Client: What are the two starting sequences?

Consultant: The target is Group-specific protein, possibly just one domain of it; the binder is an 87-residue minibinder.
Target: MIIVDGSWTFDTDLMIQYAEKDERTSYERDMLNQFRKYSYWRYCQIRDCVNPRKCKRLKLNDVRERLEEEEENLIFTTDILKISNEEVFFILDFIETYFELVS
Starting binder: MSDEERKSELFKEAARIFREMVKVYKENKGKDPKERKKRLREYKKKLYSKFDQLFDIAKRQGDESLINVVSILKEIVTFVYIEIIND

Folding the sequences together gives this model.
């Protein structure tokens, strides 16, 4: 999958190949680091679209607590993402798993 | 099985597999990296297979909302996999 987002261009299949290697060149490590920075930014945008009141960056434990509190605001978020309320819960479940990893 | 029942099952299975992938990573951190990587790759393959089946249903139904959701889920799984596969 090719991601083009402003000045960012990534081949996710290539990023996976670099990440799976035991040893990486300096170039490959730099590309993975750039992709990691992009991925965190992109993840925050997805999270903020699901809960737009939280436009400020949040610590990951704070985000989980707010997602549980802000369940009533999911209708507002679904208008932005063009997805149903039920579908937002699937996204929140995967986001919860991500927070479990980084916490 | 109806398309609606199949979609619901695919989402539940994907969520379970994703949680298991993260759990396996956490439980095997600092252990044999070759066996850990092999297991993580198998979880990623299973997840992508579930997403492909969801994409197939969404395209047949013309359901653009479902396409968007599955794309976002695939992005999240991909971000996590890249973080953990060789850590």
């Amino acid at each position: 999958m090719i991601i083009v987002d402003g000045s960012w261009t990534f081949d996710t299949d290539l990023m996976i190949q670099y990440a799976e290697k035991d040893e990486r060149t300096s170039y490959e490590r730099d590309m993975l680091n750039q992709f990691r920075k992009y991925s965190y930014w992109r993840y925050c945008q997805i999270r903020d679209c699901v809960n737009p009141r939280k436009c400020k960056r949040l610590k990951l434990n704070d985000v989980r607590e707010r997602l549980e509190e802000e369940e009533e605001n999911l209708i507002f978020t679904t208008d932005i993402l063009k997805i149903s309320n039920e579908e937002v819960f699937f996204i929140l479940d995967f986001i919860e798993t991500y927070f479990e990893l980084v916490s | 099985m109806s398309d609606e029942e199949r979609k619901s099952e695919l989402f539940k299975e994907a969520a379970r597999i994703f949680r298991e992938m993260v759990k396996v990573y956490k439980e095997n951190k600092g252990k044999d990296p070759k066996e850990r990587k092999k297991r993580l790759r198998e979880y990623k393959k299973k997840l992508y297979s579930k997403f492909d089946q969801l994409f197939d249903i969404a395209k047949r139904q013309g359901d653009e909302s479902l396409i968007n959701v599955v794309s976002i889920l695939k992005e999240i799984v991909t971000f996590v996999y890249i973080e953990i596969i060789n850590d």

Client: Where does the binder sit?

Consultant: Mostly against target helices. The binder's helix 3 lies along the target's Ile16, Phe35, Ile91 and Phe94, with Glu75 and Glu83 pairing with the target's Arg42 and Arg36. Helix 1 covers the target's Phe94, Thr97 and Leu101, and helix 2 reaches its Glu20 and Asp22. Every verdict on binding here rests on a computed score for a modelled interface; neither structures nor outcomes are measured.

Client: Trial one. Does the variant with valine 69 to isoleucine and isoleucine 72 to valine show enhanced affinity over the running best, which is still the starting design?

Consultant: No, predicted affinity is comparable, so the starting design stays. Both positions are on helix 3. Val69 touches the target's Ile83 and Glu87, and Ile69 adds Phe90. Ile72 rests on the target's Ile91, whereas Val72 meets Ile46 instead. Probably little changes because each mutation swaps one aliphatic side chain for another.

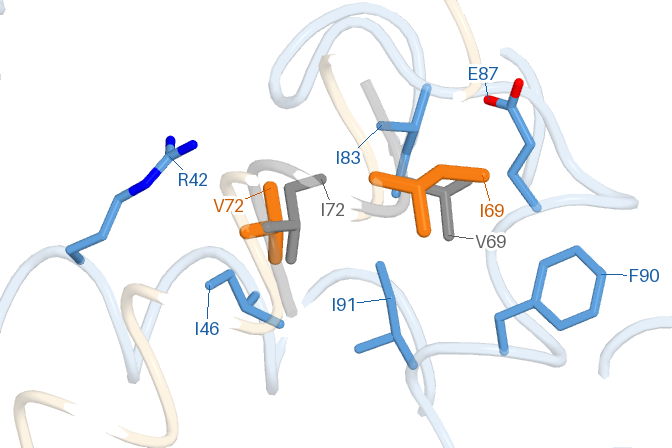
Valine 69 to isoleucine and isoleucine 72 to valine, old side chains gray and new ones orange, near the target's Ile46, Ile83, Glu87, Phe90 and Ile91 in blue. Here and below, any dashes link polar atoms that lie close in one sampled model; a bond that most other predictions lack is treated as absent in the text.

Client: Trial two. Is binding to the target enhanced by phenylalanine 18 to tyrosine with isoleucine 82 to alanine?

Consultant: No, it is predicted to be essentially unaltered, and the running best stands. On helix 1, Tyr18 keeps Phe18's contacts with the target's Phe94 and Thr97 and adds a hydrogen bond to the backbone of Phe94. On helix 3, Ile82 fills a greasy spot between the target's Met15, Ile16, Ala19 and Phe35; Ala82 only grazes the last two. The tyrosine's gain may offset the alanine's loss, but the pair can't be separated.

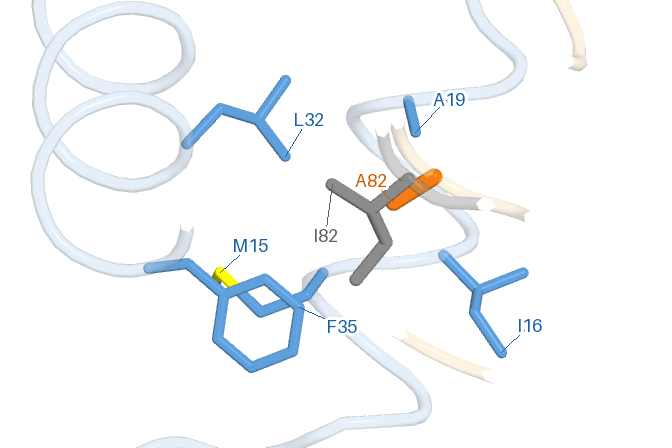
Isoleucine 82 to alanine, beside the target's Met15, Ile16, Ala19, Leu32 and Phe35.

Client: Trial three. Real talk, is serine 65 to aspartate bad news for binding?

Consultant: No, it's neutral news in the predictions, and the starting design remains the running best. Ser65, early in helix 3, hydrogen-bonds to the target's Glu87. Asp65 loses that bond and lies against the target's Lys82 instead. Attraction to the lysine's positive charge plausibly makes up for the lost bond.

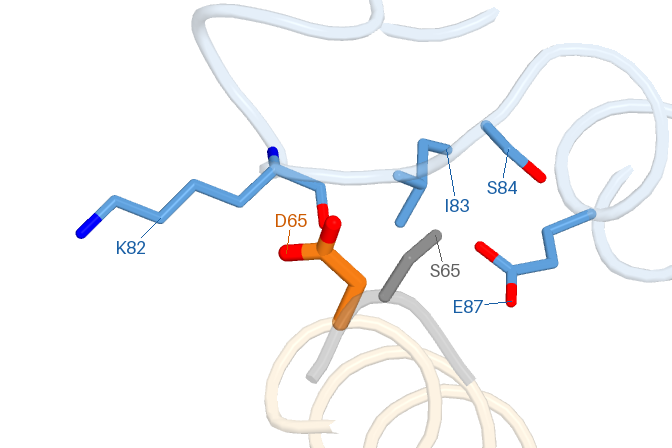
Serine 65 to aspartate, near the target's Lys82, Ile83, Ser84 and Glu87.

Client: Trial four. I'd be much obliged if you could tell me whether isoleucine 72 to valine with isoleucine 82 to leucine improves the affinity of this binder for the target.

Consultant: No, predicted affinity is steady, and the running best is unchanged. Val72 keeps the target's Ile91 and adds Ile46. Leu82 holds on to the target's Ile16 and Phe35 but gives up Met15 and Ala19. On helix 2, Lys44 gains a salt bridge with the target's Glu20 while Lys37 loses one with Asp22. Both sites stay aliphatic, which probably explains the tolerance.

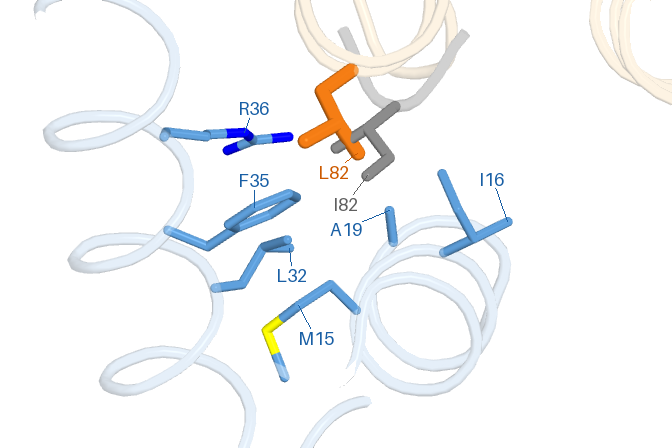
Isoleucine 82 to leucine, among the target's Met15, Ile16, Ala19, Leu32, Phe35 and Arg36.

Client: Trial five. Were the binder to carry serine 65 to glutamate, how would it fare against the target relative to the running best?

Consultant: Likely on par, so the starting design still leads. The serine's hydrogen bond to the target's Glu87 disappears, leaving two negative charges near each other. That ought to cost something, and the contacts don't show why no cost is predicted.

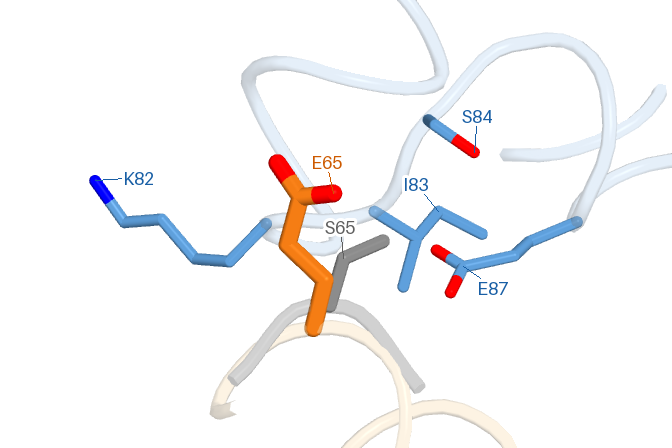
Serine 65 to glutamate, near the target's Lys82, Ile83, Ser84 and Glu87.

Client: Trial six. Any binding penalty from leucine 73 to alanine?

Consultant: None; it's a bonus. Predicted binding is better, and alanine 73 is carried forward in the new running best. Leu73, midway along helix 3, touches the target's Ile91 and Phe94; Ala73 keeps only Phe94. Meanwhile Ala14 on helix 1 reaches Phe94, and Lys37 on helix 2 hydrogen-bonds to the backbone of the target's Glu20, though Phe11 loses the target's Phe90. The smaller side chain may leave neighbours more room around Phe94.

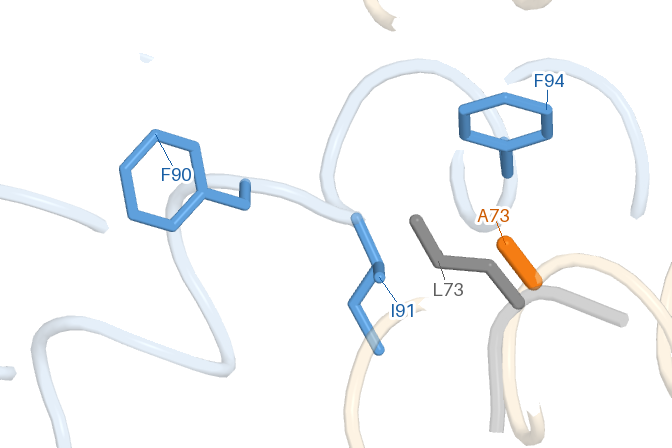
Leucine 73 to alanine, facing the target's Phe90, Ile91 and Phe94.

Client: Trial seven, same position. Does the alanine 73 to tyrosine variant show enhanced affinity over the running best?

Consultant: No, it is predicted to be diminished, and alanine 73 stays. Tyr73 itself touches more of the target: Phe90, Ile91 and Phe94. But on helix 1, Ala14 and Ala15 lose Phe94, and Val22 loses the target's Leu101. The bulky ring probably crowds out helix 1's contacts.

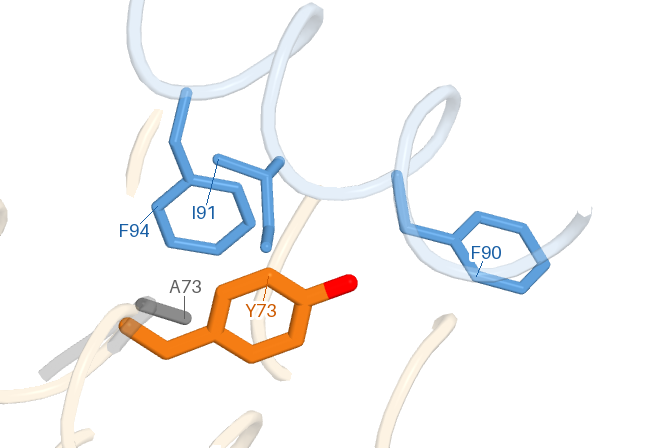
Alanine 73 to tyrosine, facing the target's Phe90, Ile91 and Phe94.

Client: Trial eight. Is binding to the target enhanced by isoleucine 76 to tyrosine?

Consultant: No, predicted binding is diminished, and the running best stands. Ile76, on helix 3, nestles against the target's Ile46, Phe94 and Tyr98. Tyr76 keeps Ile46, adds Ile95 and Tyr43, and hydrogen-bonds to Tyr43's backbone, but loses Phe94 and Tyr98. Ala14 and Ala15 also lose Phe94. Again, the likely problem is a ring too large for this spot.

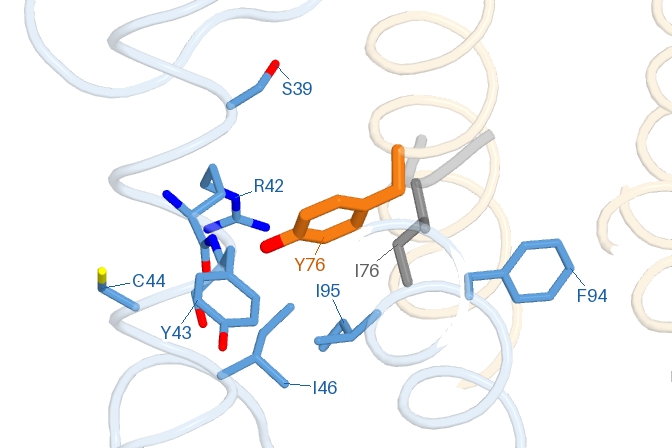
Isoleucine 76 to tyrosine, near the target's Ser39, Arg42, Tyr43, Cys44, Ile46, Phe94 and Ile95.

Client: Trial nine. Real talk, is glutamate 83 to asparagine bad news for binding?

Consultant: No, it's neutral news by prediction, and glutamate 83 stays in the running best. Near the end of helix 3, Glu83 forms a salt bridge with the target's Arg36; Asn83 replaces it with a hydrogen bond. A neutral polar group can still partner the arginine, which may be enough here.

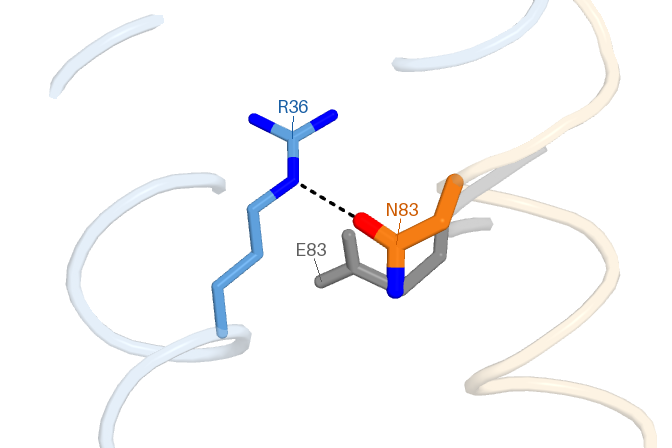
Glutamate 83 to asparagine, opposite the target's Arg36.

Client: Trial ten. I'd be much obliged if you could tell me whether alanine 15 to glycine with isoleucine 76 to leucine improves the affinity of this binder for the target.

Consultant: Yes, predicted affinity improves by a large margin, and both mutations are carried forward. Ala15 on helix 1 touches the target's Phe94; Gly15 hardly does. Leu76 keeps the target's Ile46 and Phe94, adds Tyr43 and Ile95, and drops Tyr98. Lys7 and Phe11 on helix 1 now reach the target's Phe90, while Arg41 and Lys44 lose Glu20. Leucine may suit this greasy spot by staying fully nonpolar, but no trial separates its share from the glycine's.

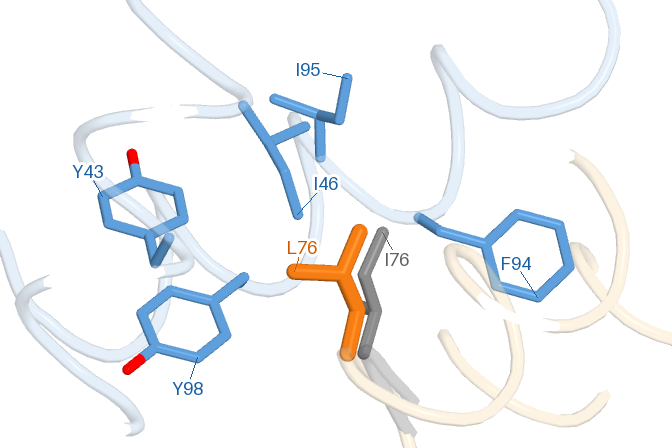
Isoleucine 76 to leucine, among the target's Tyr43, Ile46, Phe94, Ile95 and Tyr98.

Client: Trial eleven. Were the binder to carry lysine 44 to tyrosine and isoleucine 82 to tyrosine, how would it fare against the target relative to the running best?

Consultant: Likely far worse, so the running best holds. Lys44, on helix 2, has only faint contact with the target's Ile16 and Glu20, while Ile82 is set among Met15, Ile16, Ala19 and Phe35. The variant has no modelled placement reliable enough to read new contacts from. Tyrosine may be too big for the site of Ile82, though the two mutations come together and neither can be blamed alone.

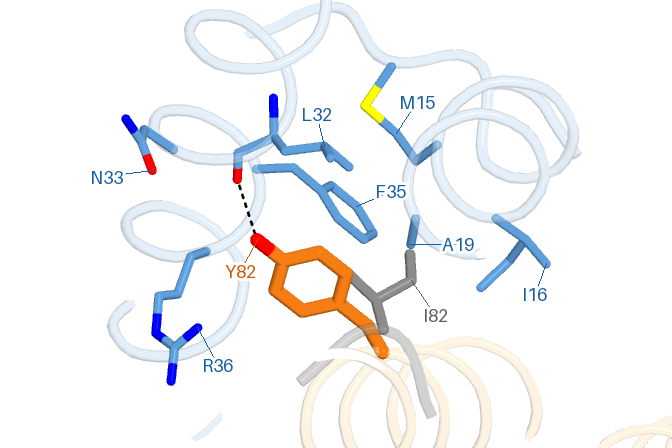
Isoleucine 82 to tyrosine, among the target's Met15, Ile16, Ala19, Leu32, Asn33, Phe35 and Arg36.

Client: Trial twelve. Any binding penalty from valine 69 to tryptophan?

Consultant: Yes, a predicted penalty, and valine 69 stays. Trp69 keeps Val69's contacts with the target's Ile83, Glu87 and Phe90, and adds a hydrogen bond to Glu87's backbone. Yet Lys7 and Phe11 lose Phe90, and Ala14 loses Phe94. The extra bulk probably costs helix 1 more than the new bond returns.

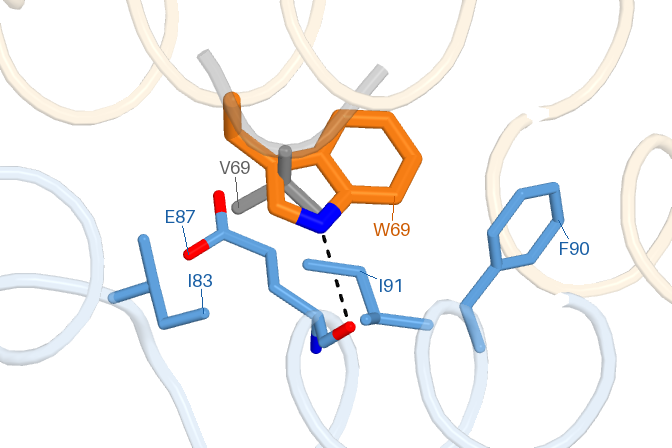
Valine 69 to tryptophan, near the target's Ile83, Glu87, Phe90 and Ile91.

Client: Trial thirteen. Does the valine 80 to phenylalanine variant show enhanced affinity over the running best?

Consultant: No, predicted affinity is greatly diminished, and valine 80 stays. On helix 3, Val80 touches the target's Tyr98 and Leu101; Phe80 keeps only Leu101. Helix 1 suffers too: Lys7 loses Phe90, Ala14 loses Phe94, and Lys26 loses its hydrogen bond to the backbone of the target's Glu100. Phenylalanine is probably too large here.

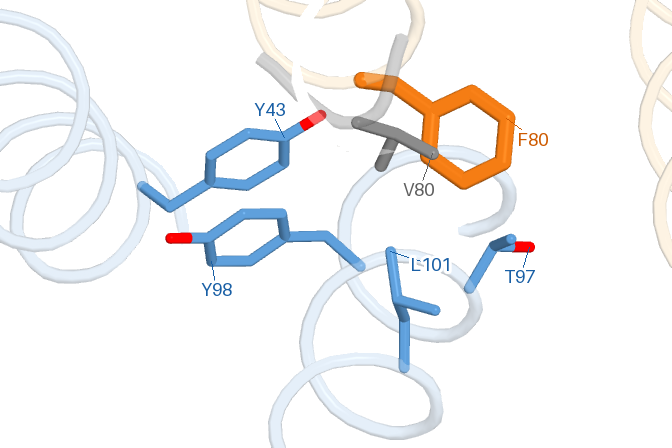
Valine 80 to phenylalanine, near the target's Tyr43, Thr97, Tyr98 and Leu101.

Client: Trial fourteen. Is binding to the target enhanced by asparagine 68 to glutamate with isoleucine 82 to glutamate?

Consultant: No, it is predicted to be greatly diminished, and the running best is unchanged. Asn68, on helix 3, lies against the target's Lys82 and hydrogen-bonds to its backbone; Ile82 occupies the greasy spot already described. Once more the model offers no dependable placement. A negative charge among nonpolar residues at 82 is a likely culprit, but the pair isn't tested apart.

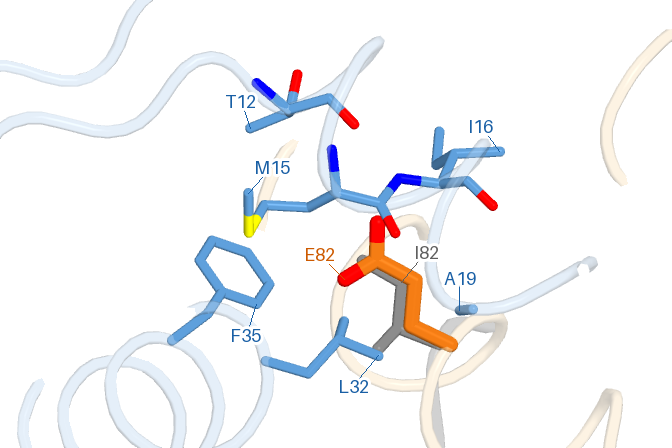
Isoleucine 82 to glutamate, laid onto the earlier design's pose, with the target's Thr12, Met15, Ile16, Ala19, Leu32 and Phe35.

Client: Trial fifteen. Real talk, is tyrosine 48 to lysine bad news for binding?

Consultant: Yes, predicted binding suffers, and tyrosine 48 stays. Tyr48, on helix 2, rests on the target's Ile16, while Lys48 finds no lasting partner. Lys44 does gain a salt bridge with the target's Glu20. A charged side chain is probably a poor match for an isoleucine.

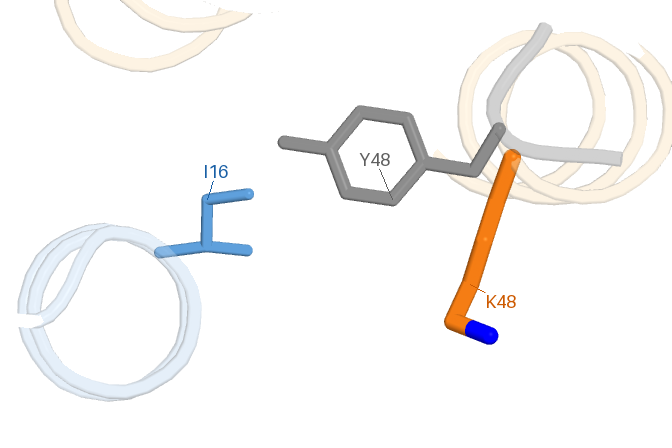
Tyrosine 48 to lysine, beside the target's Ile16.

Client: Trial sixteen. I'd be much obliged if you could tell me whether valine 69 to isoleucine, now on its own, improves the affinity of this binder for the target.

Consultant: No, predicted affinity drops sharply, and valine 69 stays. Ile69 keeps the target's Ile83 and Glu87 but exchanges Phe90 for Ile91. Lys7 also loses Phe90, and Asn68 loses its hydrogen bond to Lys82's backbone. In trial one the same mutation, paired with valine 72 in the starting design, was neutral. The running best may be less forgiving here, but the contacts don't fully explain so large a drop.

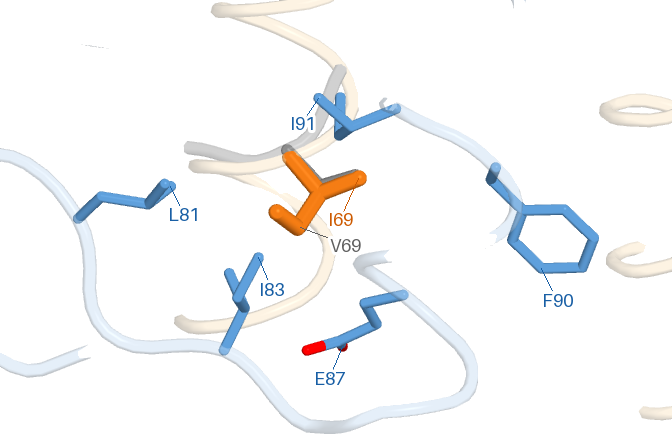
Valine 69 to isoleucine, near the target's Leu81, Ile83, Glu87, Phe90 and Ile91.

Client: Trial seventeen. Were the binder to carry leucine 66 to tyrosine, how would it fare against the target relative to the running best?

Consultant: Likely far worse, so leucine 66 stays. Either side chain, early in helix 3, only skims the target's Glu87, so its own contacts explain nothing. The changes lie elsewhere: Lys7 loses Phe90, Lys37 no longer rests on Glu20, and Asn68 no longer rests on Lys82, while Arg41 and Lys44 gain Glu20.

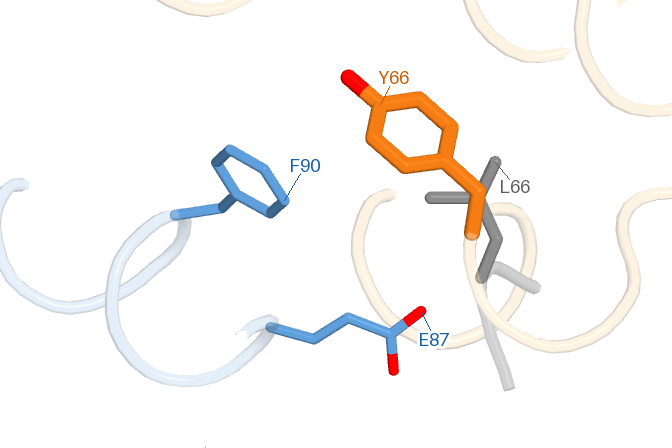
Leucine 66 to tyrosine, near the target's Glu87 and Phe90.

Client: Trial eighteen. Any binding penalty from valine 69 to asparagine with lysine 74 to leucine?

Consultant: Yes, a large predicted penalty, and the running best stands. Asn69 hydrogen-bonds to the target's Glu87 and to Lys82's backbone, but loses Phe90. On helix 3, Leu74 touches the target's Met1 just as Lys74 does. Lys7, Ala14 and Val22 lose Phe90, Phe94 and Leu101 respectively. Polar asparagine probably replaces valine poorly beside Phe90, though the mutations are not separated.

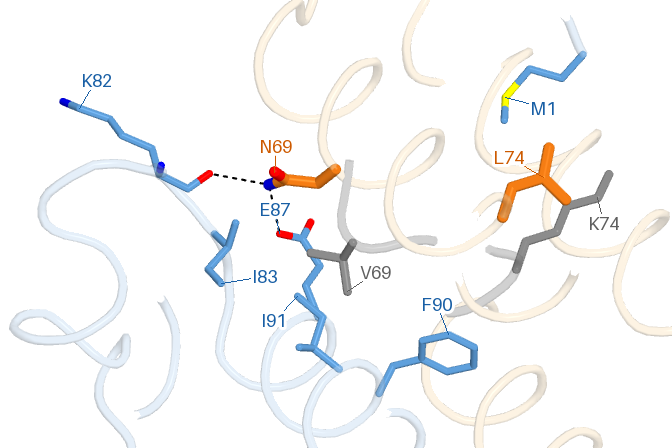
Valine 69 to asparagine and lysine 74 to leucine, near the target's Met1, Lys82, Ile83, Glu87, Phe90 and Ile91.

Client: Trial nineteen. Does the variant with tyrosine 25 to histidine and phenylalanine 79 to leucine show enhanced affinity over the running best?

Consultant: No, predicted affinity is greatly diminished. On helix 1, Tyr25 rests on the target's Leu101, which His25 hardly reaches. On helix 3, Phe79 spans the target's Phe35, Tyr38, Ser39, Arg42 and Tyr98; Leu79 loses Tyr38 and Arg42. Less aromatic surface is a likely reason, with the two shares unknown.

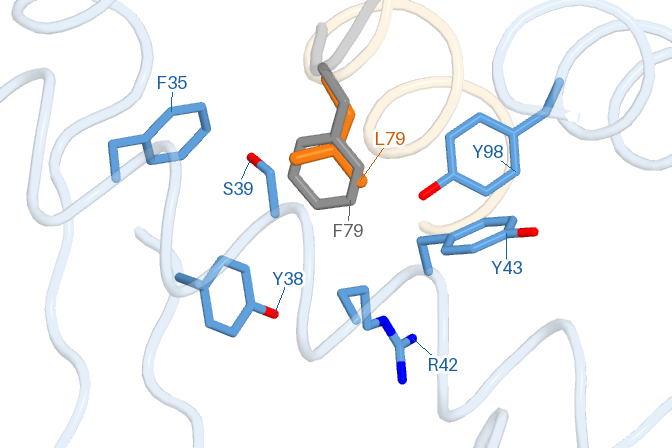
Phenylalanine 79 to leucine, among the target's Phe35, Tyr38, Ser39, Arg42, Tyr43 and Tyr98.

Client: So which design finishes best?

Consultant: The one from trial ten: the starting design with leucine 73 to alanine, alanine 15 to glycine and isoleucine 76 to leucine. It is predicted to bind far better than the start, with a confidently modelled interface.
Final binder: MSDEERKSELFKEAGRIFREMVKVYKENKGKDPKERKKRLREYKKKLYSKFDQLFDIAKRQGDESLINVVSIAKELVTFVYIEIIND

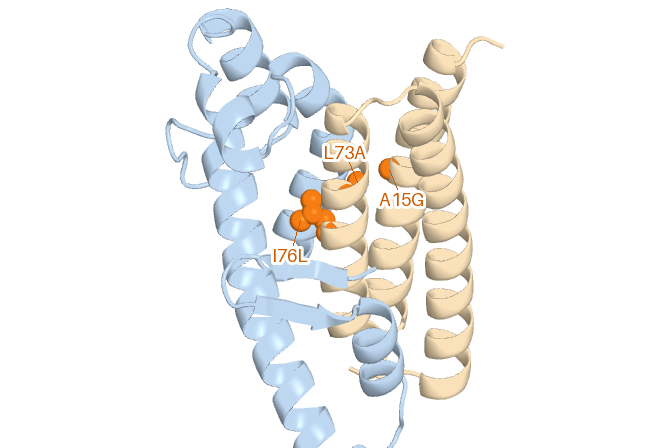
The whole final complex, target pale blue and binder pale orange, with the side chains that differ from the start as orange spheres.

Client: What does this target want from a binder?

Consultant: The predictions favor a nonpolar helix 3 whose side chains are sized to leave helix 1 its place on the target's Phe90, Phe94 and Leu101. Position 73 favors small alanine over leucine or tyrosine. Position 76 favors an aliphatic residue over tyrosine, with leucine part of the best pair. Valine is the safest choice at 69 and 80: larger residues lose there, except isoleucine 69 in its early neutral pairing.

At 82, facing the target's Met15, Ile16, Ala19 and Phe35, aliphatic residues look safe. Both pairs placing tyrosine or glutamate there fare far worse, though their partners may share the blame. Tyr48 is worth keeping against Ile16, and Phe79 and Tyr25 probably are too, although those last two are only tested together.

Polar positions at the rim seem more forgiving. Position 65 tolerates serine, aspartate or glutamate near Glu87, and 83 accepts glutamate or asparagine opposite Arg36. What to avoid is added bulk along helix 3, even where it brings new contacts of its own, and charge in place of side chains that rest on nonpolar residues.